User: The target is a PilZ domain-containing protein from Terriglobus roseus: MADKFQHEPAQPQIRLQGFTHSQHAVLLPRLTRAIDVAGGWVLRRRVLSATAVELSIELQFPALPEIYGALLGCGLQLTRDSHHALSERCNCSLHMRPRRGTSSYLLIRLEVHFRPEPIQPLDPTRP

The starting minibinder is: ELEEELFDDTMQRMFARVFLAAYRKFQKKIKKGKTKKAYKKFNKFRAVFLHIIADQEKKNSKEKADEDMEILEKILDNDDDDDEEDELLDELLR

The two are predicted to dock like this:
């Protein structure tokens, strides 16, 4: 009865934001592929708005540095807070083996904001 | 018509390269049992890395950020851990 107050918190999540001038059709497949190569996987893709998508990415904690590199390597401009959050968690990864016998999973919720400045957005009435 | 190419993908790729090089270097030191030293050095690297990124965003200077990241990468390639390295890192924080 009392054990629910002290035990393992919910799997940690990181909320990240980044933007790109790349088109949705170009960036999302490239990003998904880079995440897979880095040892993570995209669980879900959700449309937030006409110009923003959320990716839910799951990874084992030791893969976080490679995932960070993958996000940067695809050309995504992360916000300052996102850079801080990612690099801080990578620092923890250097020191700790968070799980013994069971891998700790991390959930990243990445907002990708598309800036379609050079190209007219598609018909705004389409989801 | 090539307005998408105005976006600075090259700098983000450099950030990725430098960060991963640093992480792998310090991870290797941790595997050799030099954990406390590696942790301190990675924290200082992280502060410098984040400073360069933030300063570039504020000043919108590609050349300065490129130069500073190249200096940081050169520091990472040096296996010596001495006060000269720390002075170079401090200079990048200015």
């Amino acid at each position: 009865m009392a054990d629910k107050f002290q035990h393992e918190p919910a799997q940690p999540q990181i909320r990240l934001q980044g933007f790109t001038h790349s088109q949705h059709a170009v960036l999302l497949p490239r990003l998904t592929r880079a995440i897979d190569v880095a040892g993570g996987w995209v669980l879900r893709r959700r449309v937030l708005s006409a110009t923003a998508v959320e990716l839910s990415i799951e990874l084992q904690f030791p893969a976080l540095p490679e995932i960070y590199g993958a996000l940067l390597g695809c050309g995504l401009q992360l916000t300052r807070d996102s850079h801080h959050a990612l690099s801080e968690r990578c620092n923890c990864s250097l020191h700790m083996r968070p799980r013994r016998g069971t891998s700790s999973y991390l959930l990243i919720r990445l907002e990708v904001h598309f800036r379609p400045e050079p190209i007219q957005p598609l018909d705004p009435t389409r989801p | 018509e090539l307005e998408e190419e105005l976006f600075d993908d090259t700098m983000q790729r450099m950030f990725a390269r430098v960060f991963l090089a640093a992480y792998r270097k310090f991870q290797k030191k941790i595997k050799k049992g030099k954990t406390k030293k590696a942790y301190k050095k990675f924290n200082k690297f992280r502060a410098v890395f984040l400073h360069i990124i933030a300063d570039q965003e504020k000043k919108n200077s590609k050349e300065k950020a490129d130069e500073d990241m190249e200096i940081l990468e050169k520091i990472l390639d040096n296996d010596d851990d001495d006060d000269e390295e720390d002075e170079l890192l401090d200079e990048l924080l200015r």

Every structure and outcome here is a computed prediction, not a laboratory measurement.

The first mutant is L20E/R46N. Binder L20 touches target P65 and E66, while binder R46 hydrogen-bonds to target H84 and S87 and touches E88. How does it fare against the starting baseline?

Reply: It is predicted to fare far worse, and it docks differently. E20 has no steady contact, and N46 only touches target S87. Placing a negative charge beside target E66 and losing the hydrogen bonds could both contribute.

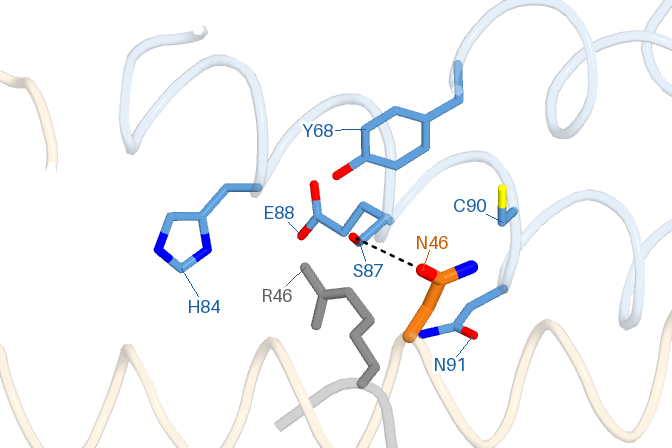
R46N near target H84, S87 and E88, with the old side chain gray, the new one orange and target residues blue. Dashes in these pictures mark polar contacts in a single prediction; a bond that most other predictions lack is treated as absent in the text.

User: Binder Y39 rests on target H95, and binder L76 has no steady contact. Should I expect Y39L/L76F to boost binding?

Reply: No, expect little change. L39 touches target L94 and H95, and F76 stays out of the interface. Position 39 apparently needs no aromatic ring.

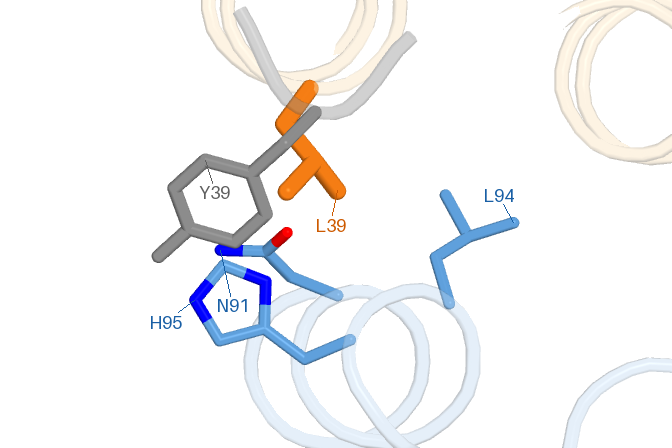
Y39L beside target N91, L94 and H95.

User: Binder F26 grazes target L94, and binder F42 lies against target N91 and L94. Does F26V/F42T make the binder less sticky?

Reply: Yes, it is predicted to be much less sticky. Both new residues reach the same partners, but the binder shifts, losing contacts that include its Y23 hydrogen bond to target S93. The large rings may provide the bulk that seats both helices around target L94.

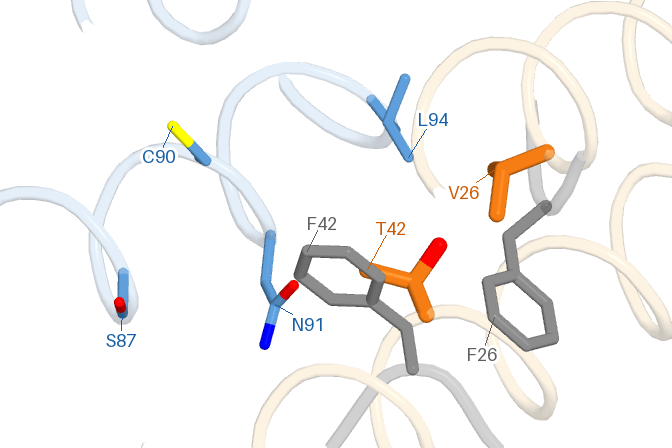
F42T and F26V around target C90, N91 and L94.

User: Binder D9 grazes target G75, Q12 meets target G75 and Q77, and R13 meets target G73. Would D9E/Q12S/R13I improve on the baseline?

Reply: No, the modelled change is lateral. E9 forms a salt bridge with target R30, S12 hydrogen-bonds to the target L76 backbone, and I13 still meets target G73. These polar bonds may be too exposed to water to add much.

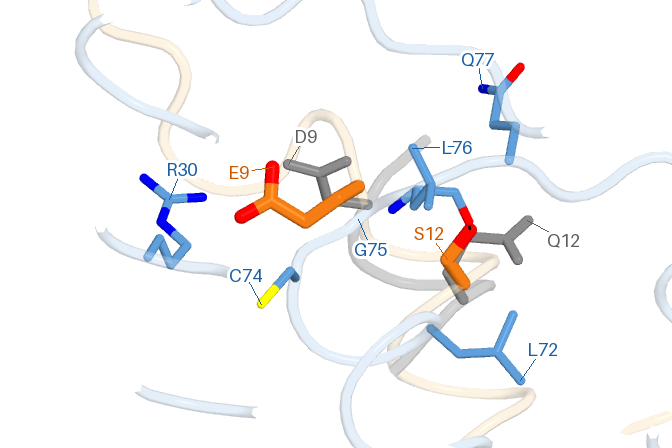
Q12S and D9E near target R30, G75 and L76.

User: Binder E4 has no steady contact, F7 touches target Q77, and Y39 touches target H95. Does E4N/F7Y/Y39K make a weaker binder?

Reply: No, a stronger one is predicted, and it becomes the baseline. N4 stays free, Y7 moves to target S22 and G75, and K39 keeps target H95. The repositioned ring may suit these target loops, though no single swap can take the credit.

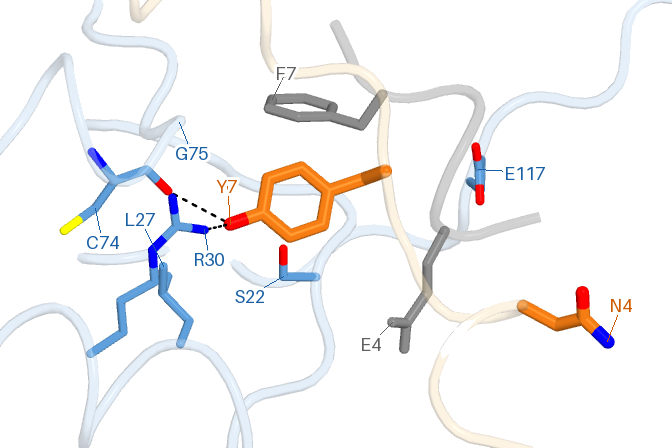
F7Y and E4N near target S22 and G75, with the old binder overlaid on the new pose.

User: Binder Q12 meets target G75 and Q77, R13 touches target G73 near the similarly charged R30, and L50 covers target H83 and H84. Explain what Q12L/R13L/L50S does.

Reply: It sharply impairs predicted binding. The binder shifts, with L12 grazing target H83, L13 meeting target L72, and S50 only skimming target H84 and S87. Serine may be too small and polar to cover the histidines, but its effect is not isolated.

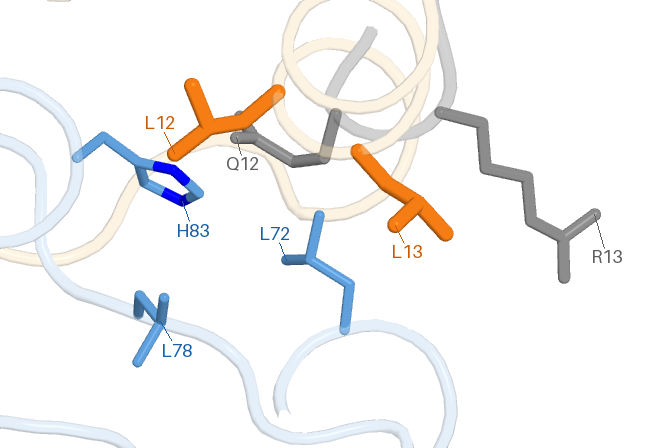
Q12L and R13L near target L72, L78 and H83, with the old binder overlaid on the new pose.

User: Q12E/R13A/A16G changes the same Q12 and R13, plus binder A16, which sits against target G69 and L72. How does it fare?

Reply: About equally, by prediction. E12 touches target L72, G75 and Q77, A13 makes a backbone hydrogen bond with target L72, and G16 keeps only faint contact. Small gains and losses may cancel.

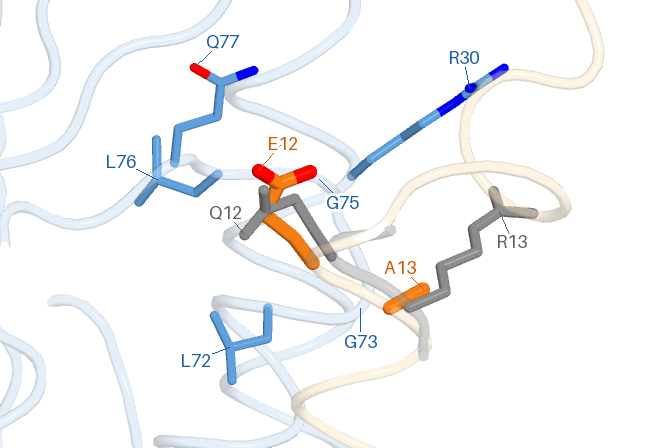
Q12E and R13A beside target L72, G75 and Q77.

User: Binder Q12 still meets target G75 and Q77, and binder I30 touches target L94. Should I expect Q12A/I30A to boost binding?

Reply: Yes, a boost is predicted, making this the baseline. A12 meets target G73, and A30 keeps target L94. Binder F26 now settles against L94 too, and binder K39 gains a backbone hydrogen bond to target N91. Smaller side chains may let their neighbours fit more closely.

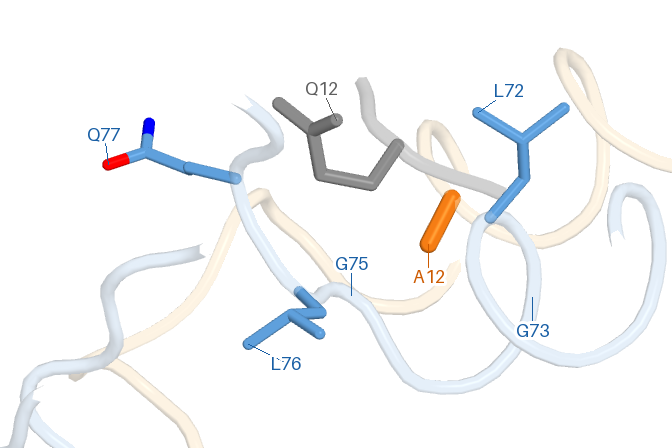
Q12A beside target G73, G75 and Q77.

User: Binder D9 and R13 now lack steady contacts. Binder Y23 nestles against target P65, C90 and L94 and hydrogen-bonds to S93. Is D9E/R13I/Y23W less sticky?

Reply: Yes, it is modelled as less sticky. E9 pairs with target R30, and I13 makes only glancing contacts. W23 stays in the site without the hydrogen bonds, while binder L20 loses target P65. The larger ring may crowd this spot.

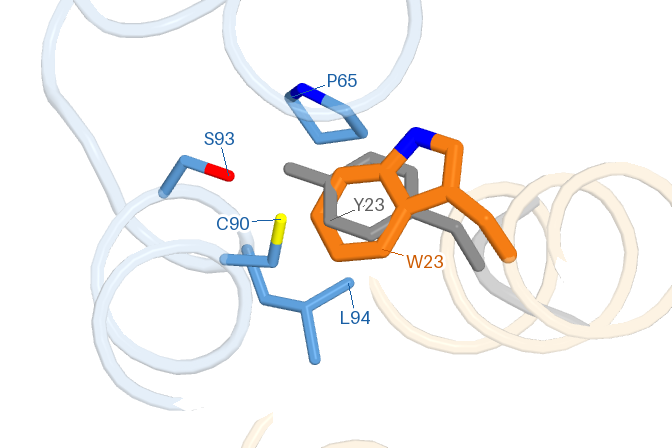
Y23W among target P65, C90, S93 and L94.

User: Binder D9 and A21 have no steady partners, and E57 grazes target L78. Would D9E/A21L/E57Q be an improvement?

Reply: No, expect a lateral move. E9 and L21 make no lasting contact, and Q57 only brushes target Q77, L78 and H83. These swaps seem too peripheral to matter.

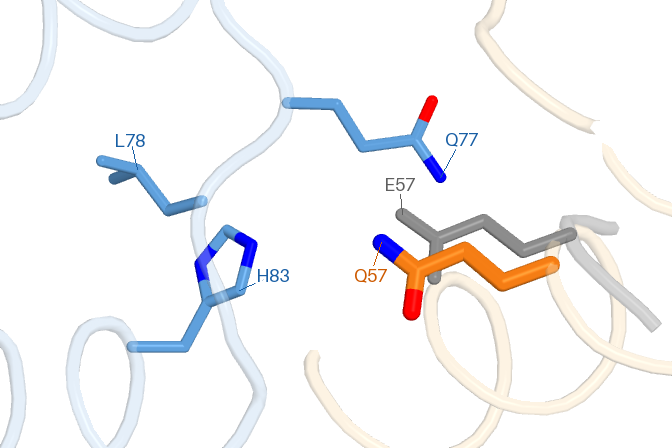
E57Q near target Q77, L78 and H83.

User: Binder L6 has no steady partner, Y23 hydrogen-bonds to target S93, and K39 contacts target N91 and H95. Does L6P/Y23F/K39Y weaken binding?

Reply: No, predicted binding is essentially unchanged. P6 reaches target H21, and Y39 touches target N91, C92 and H95. F23 keeps target P65, C90 and L94 without the hydrogen bonds, so the hydroxyl may be dispensable, unless the other swaps compensate.

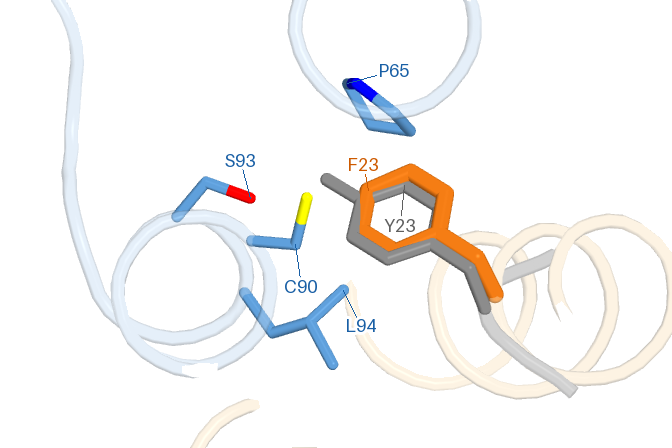
Y23F among target P65, C90, S93 and L94.

User: Binder E5 touches target H21, and Y7 touches target G75. Explain what E5K/Y7L does.

Reply: It leaves computed binding about the same. K5 lets go of the target, while L7 keeps target G75. This binder loop seems to tolerate varied chemistry.

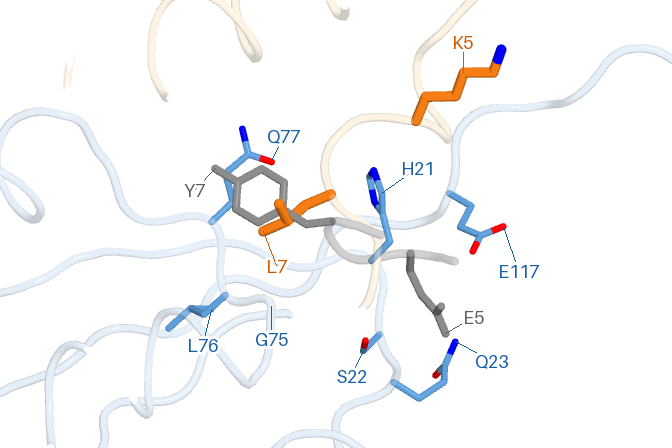
Y7L and E5K near target H21, S22 and G75.

User: Binder D9 is free, and Y23 sits among target P65, C90, S93 and L94. How does D9E/Y23W fare, with R13 retained?

Reply: It fares worse in the prediction. E9 again pairs with target R30, but the binder shifts and W23 holds only target P65 and L94. Since D9E also appears in two neutral mutants, tryptophan's bulk is the likelier cause.

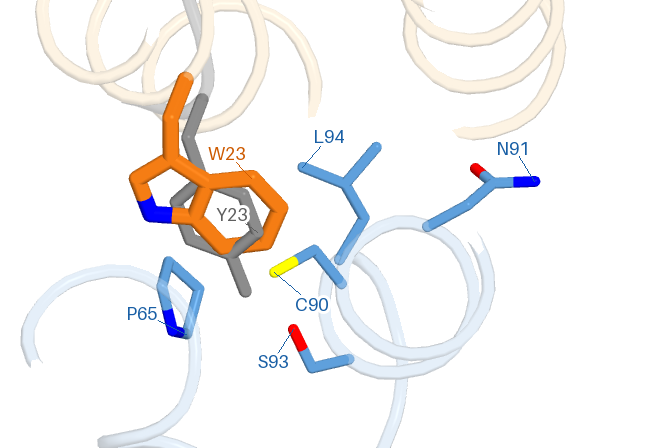
Y23W near target P65, C90, N91 and L94.

User: Binder E5 touches target H21, Y23 bonds to target S93, and A30 touches target L94. Should I expect a boost from E5L/Y23F/A30I?

Reply: No, expect a steep decline. L5 and I30 keep those partners, F23 lacks the hydrogen bonds, and binder Y7, A12 and F26 lose contacts. Restoring isoleucine may undo the closer fit, but the contacts do not explain so large a drop, especially as Y23F is tolerated in another mutant.

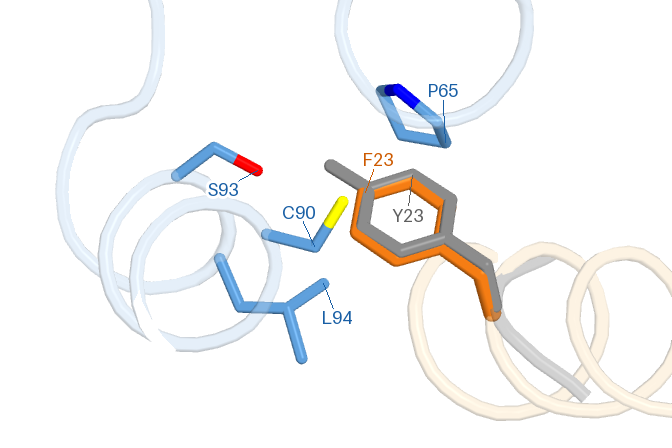
Y23F beside target P65, C90, S93 and L94.

User: E5S/Y23H/R46L changes the same E5 and Y23, plus binder R46, which hydrogen-bonds to target S87 and touches E88. Does the binder become less sticky?

Reply: No, it is predicted to be about equally sticky. S5 grazes target H21, H23 keeps only target P65, and L46 touches target S87. The thinner contacts do not explain this, but they suggest that the hydrogen bonds at 23 and 46 are not essential.

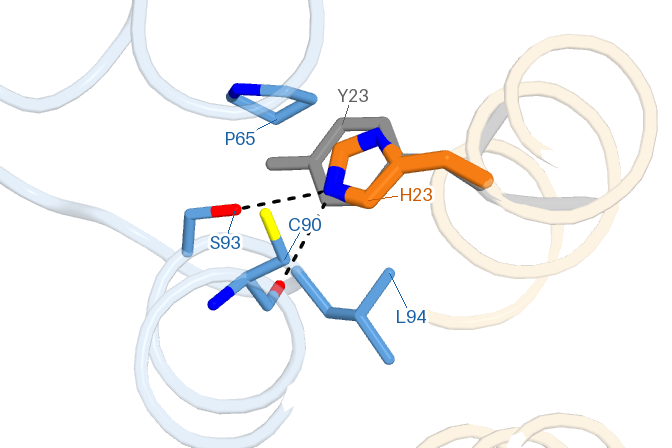
Y23H near target P65, C90, S93 and L94.

User: Binder F15 grazes target L72, F19 lies against target P65, Y68 and C90, and Y23 spans target P65, C90, S93 and L94. Would F15L/F19W/Y23N improve on the baseline?

Reply: No, a large setback is predicted. L15 still grazes target L72, and N23 keeps only target P65. W19 hydrogen-bonds to the target P65 backbone and spreads to L72 and S87, while binder A16 and L20 lose target G69 and P65. Histidine at 23 is tolerated with equally sparse contact, so crowding by W19 or the lack of any ring at 23 may be responsible.

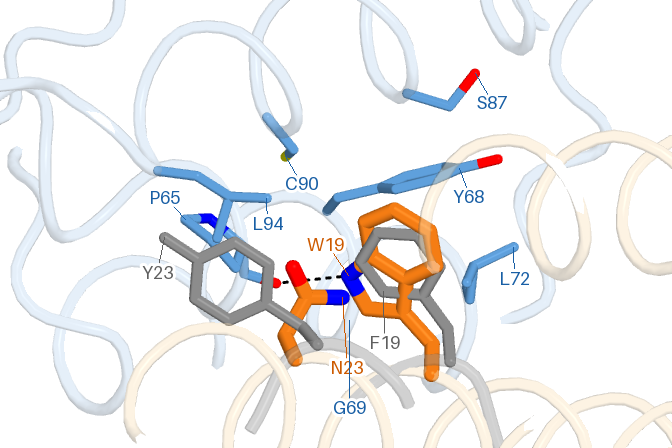
F19W and Y23N around target P65, Y68, C90 and L94.

User: Binder Y7 touches target G75, A12 touches target G73, and L50 covers target H83 and H84. Does Y7F/A12M/L50I make a weaker binder?

Reply: No, modelled binding is about unchanged. F7 makes a backbone hydrogen bond with target Q77, M12 reaches target L72, G75 and Q77, and I50 keeps both histidines. Isoleucine probably supplies much the same nonpolar cover as leucine.

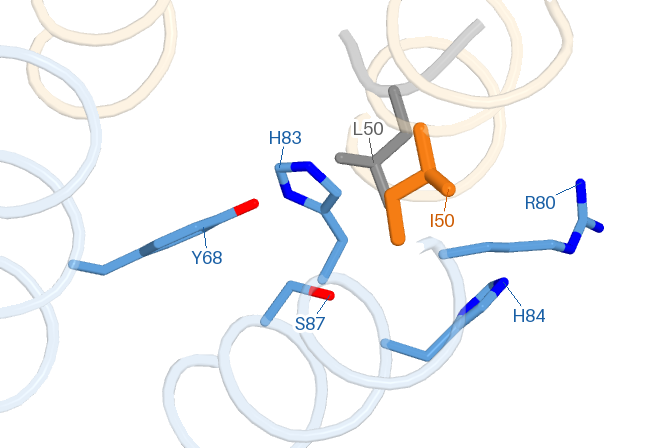
L50I beside target H83, H84 and S87.

User: Which design comes out best overall?

Reply: The baseline carrying E4N/F7Y/Q12A/I30A/Y39K, which has a confidently modelled interface and is predicted to bind better than the start: ELENELYDDTMARMFARVFLAAYRKFQKKAKKGKTKKAKKKFNKFRAVFLHIIADQEKKNSKEKADEDMEILEKILDNDDDDDEEDELLDELLR

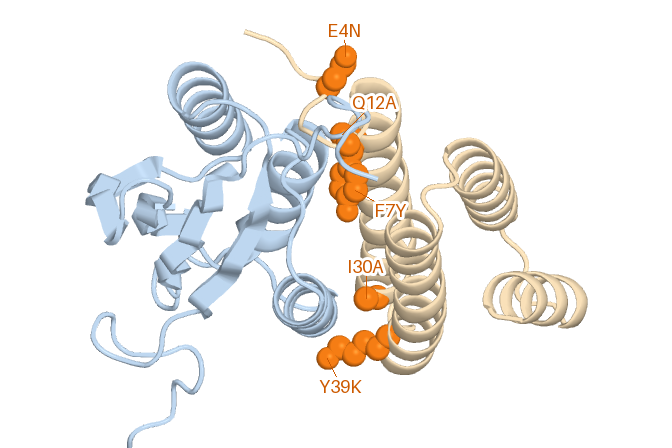
The final complex, with the target pale blue, the binder pale orange and side chains that differ from the start as orange spheres.

User: What does this target want from a binder?

Reply: The predictions favor a nonpolar, ring-rich face across two helices. Binder F19, L20 and Y23 gather around target P65, F26 and F42 meet target L94, and leucine or isoleucine at 50 covers target H83 and H84. Polar contacts border this face: binder R24 forms a salt bridge with target E66, N43 hydrogen-bonds to target N91, and R46 to target S87, although leucine is tolerated at 46.

They also favor alanine at binder positions 12 and 30 as a pair, while positions 7 and 39 accept several side chains. An added salt bridge to target R30 brings no evident gain.

The swaps come in groups, so blame remains an inference. Still, the predictions argue against an acid at binder position 20, tryptophan at 19 or 23, asparagine at 23, shrinking both rings at 26 and 42, and a small polar residue at 50.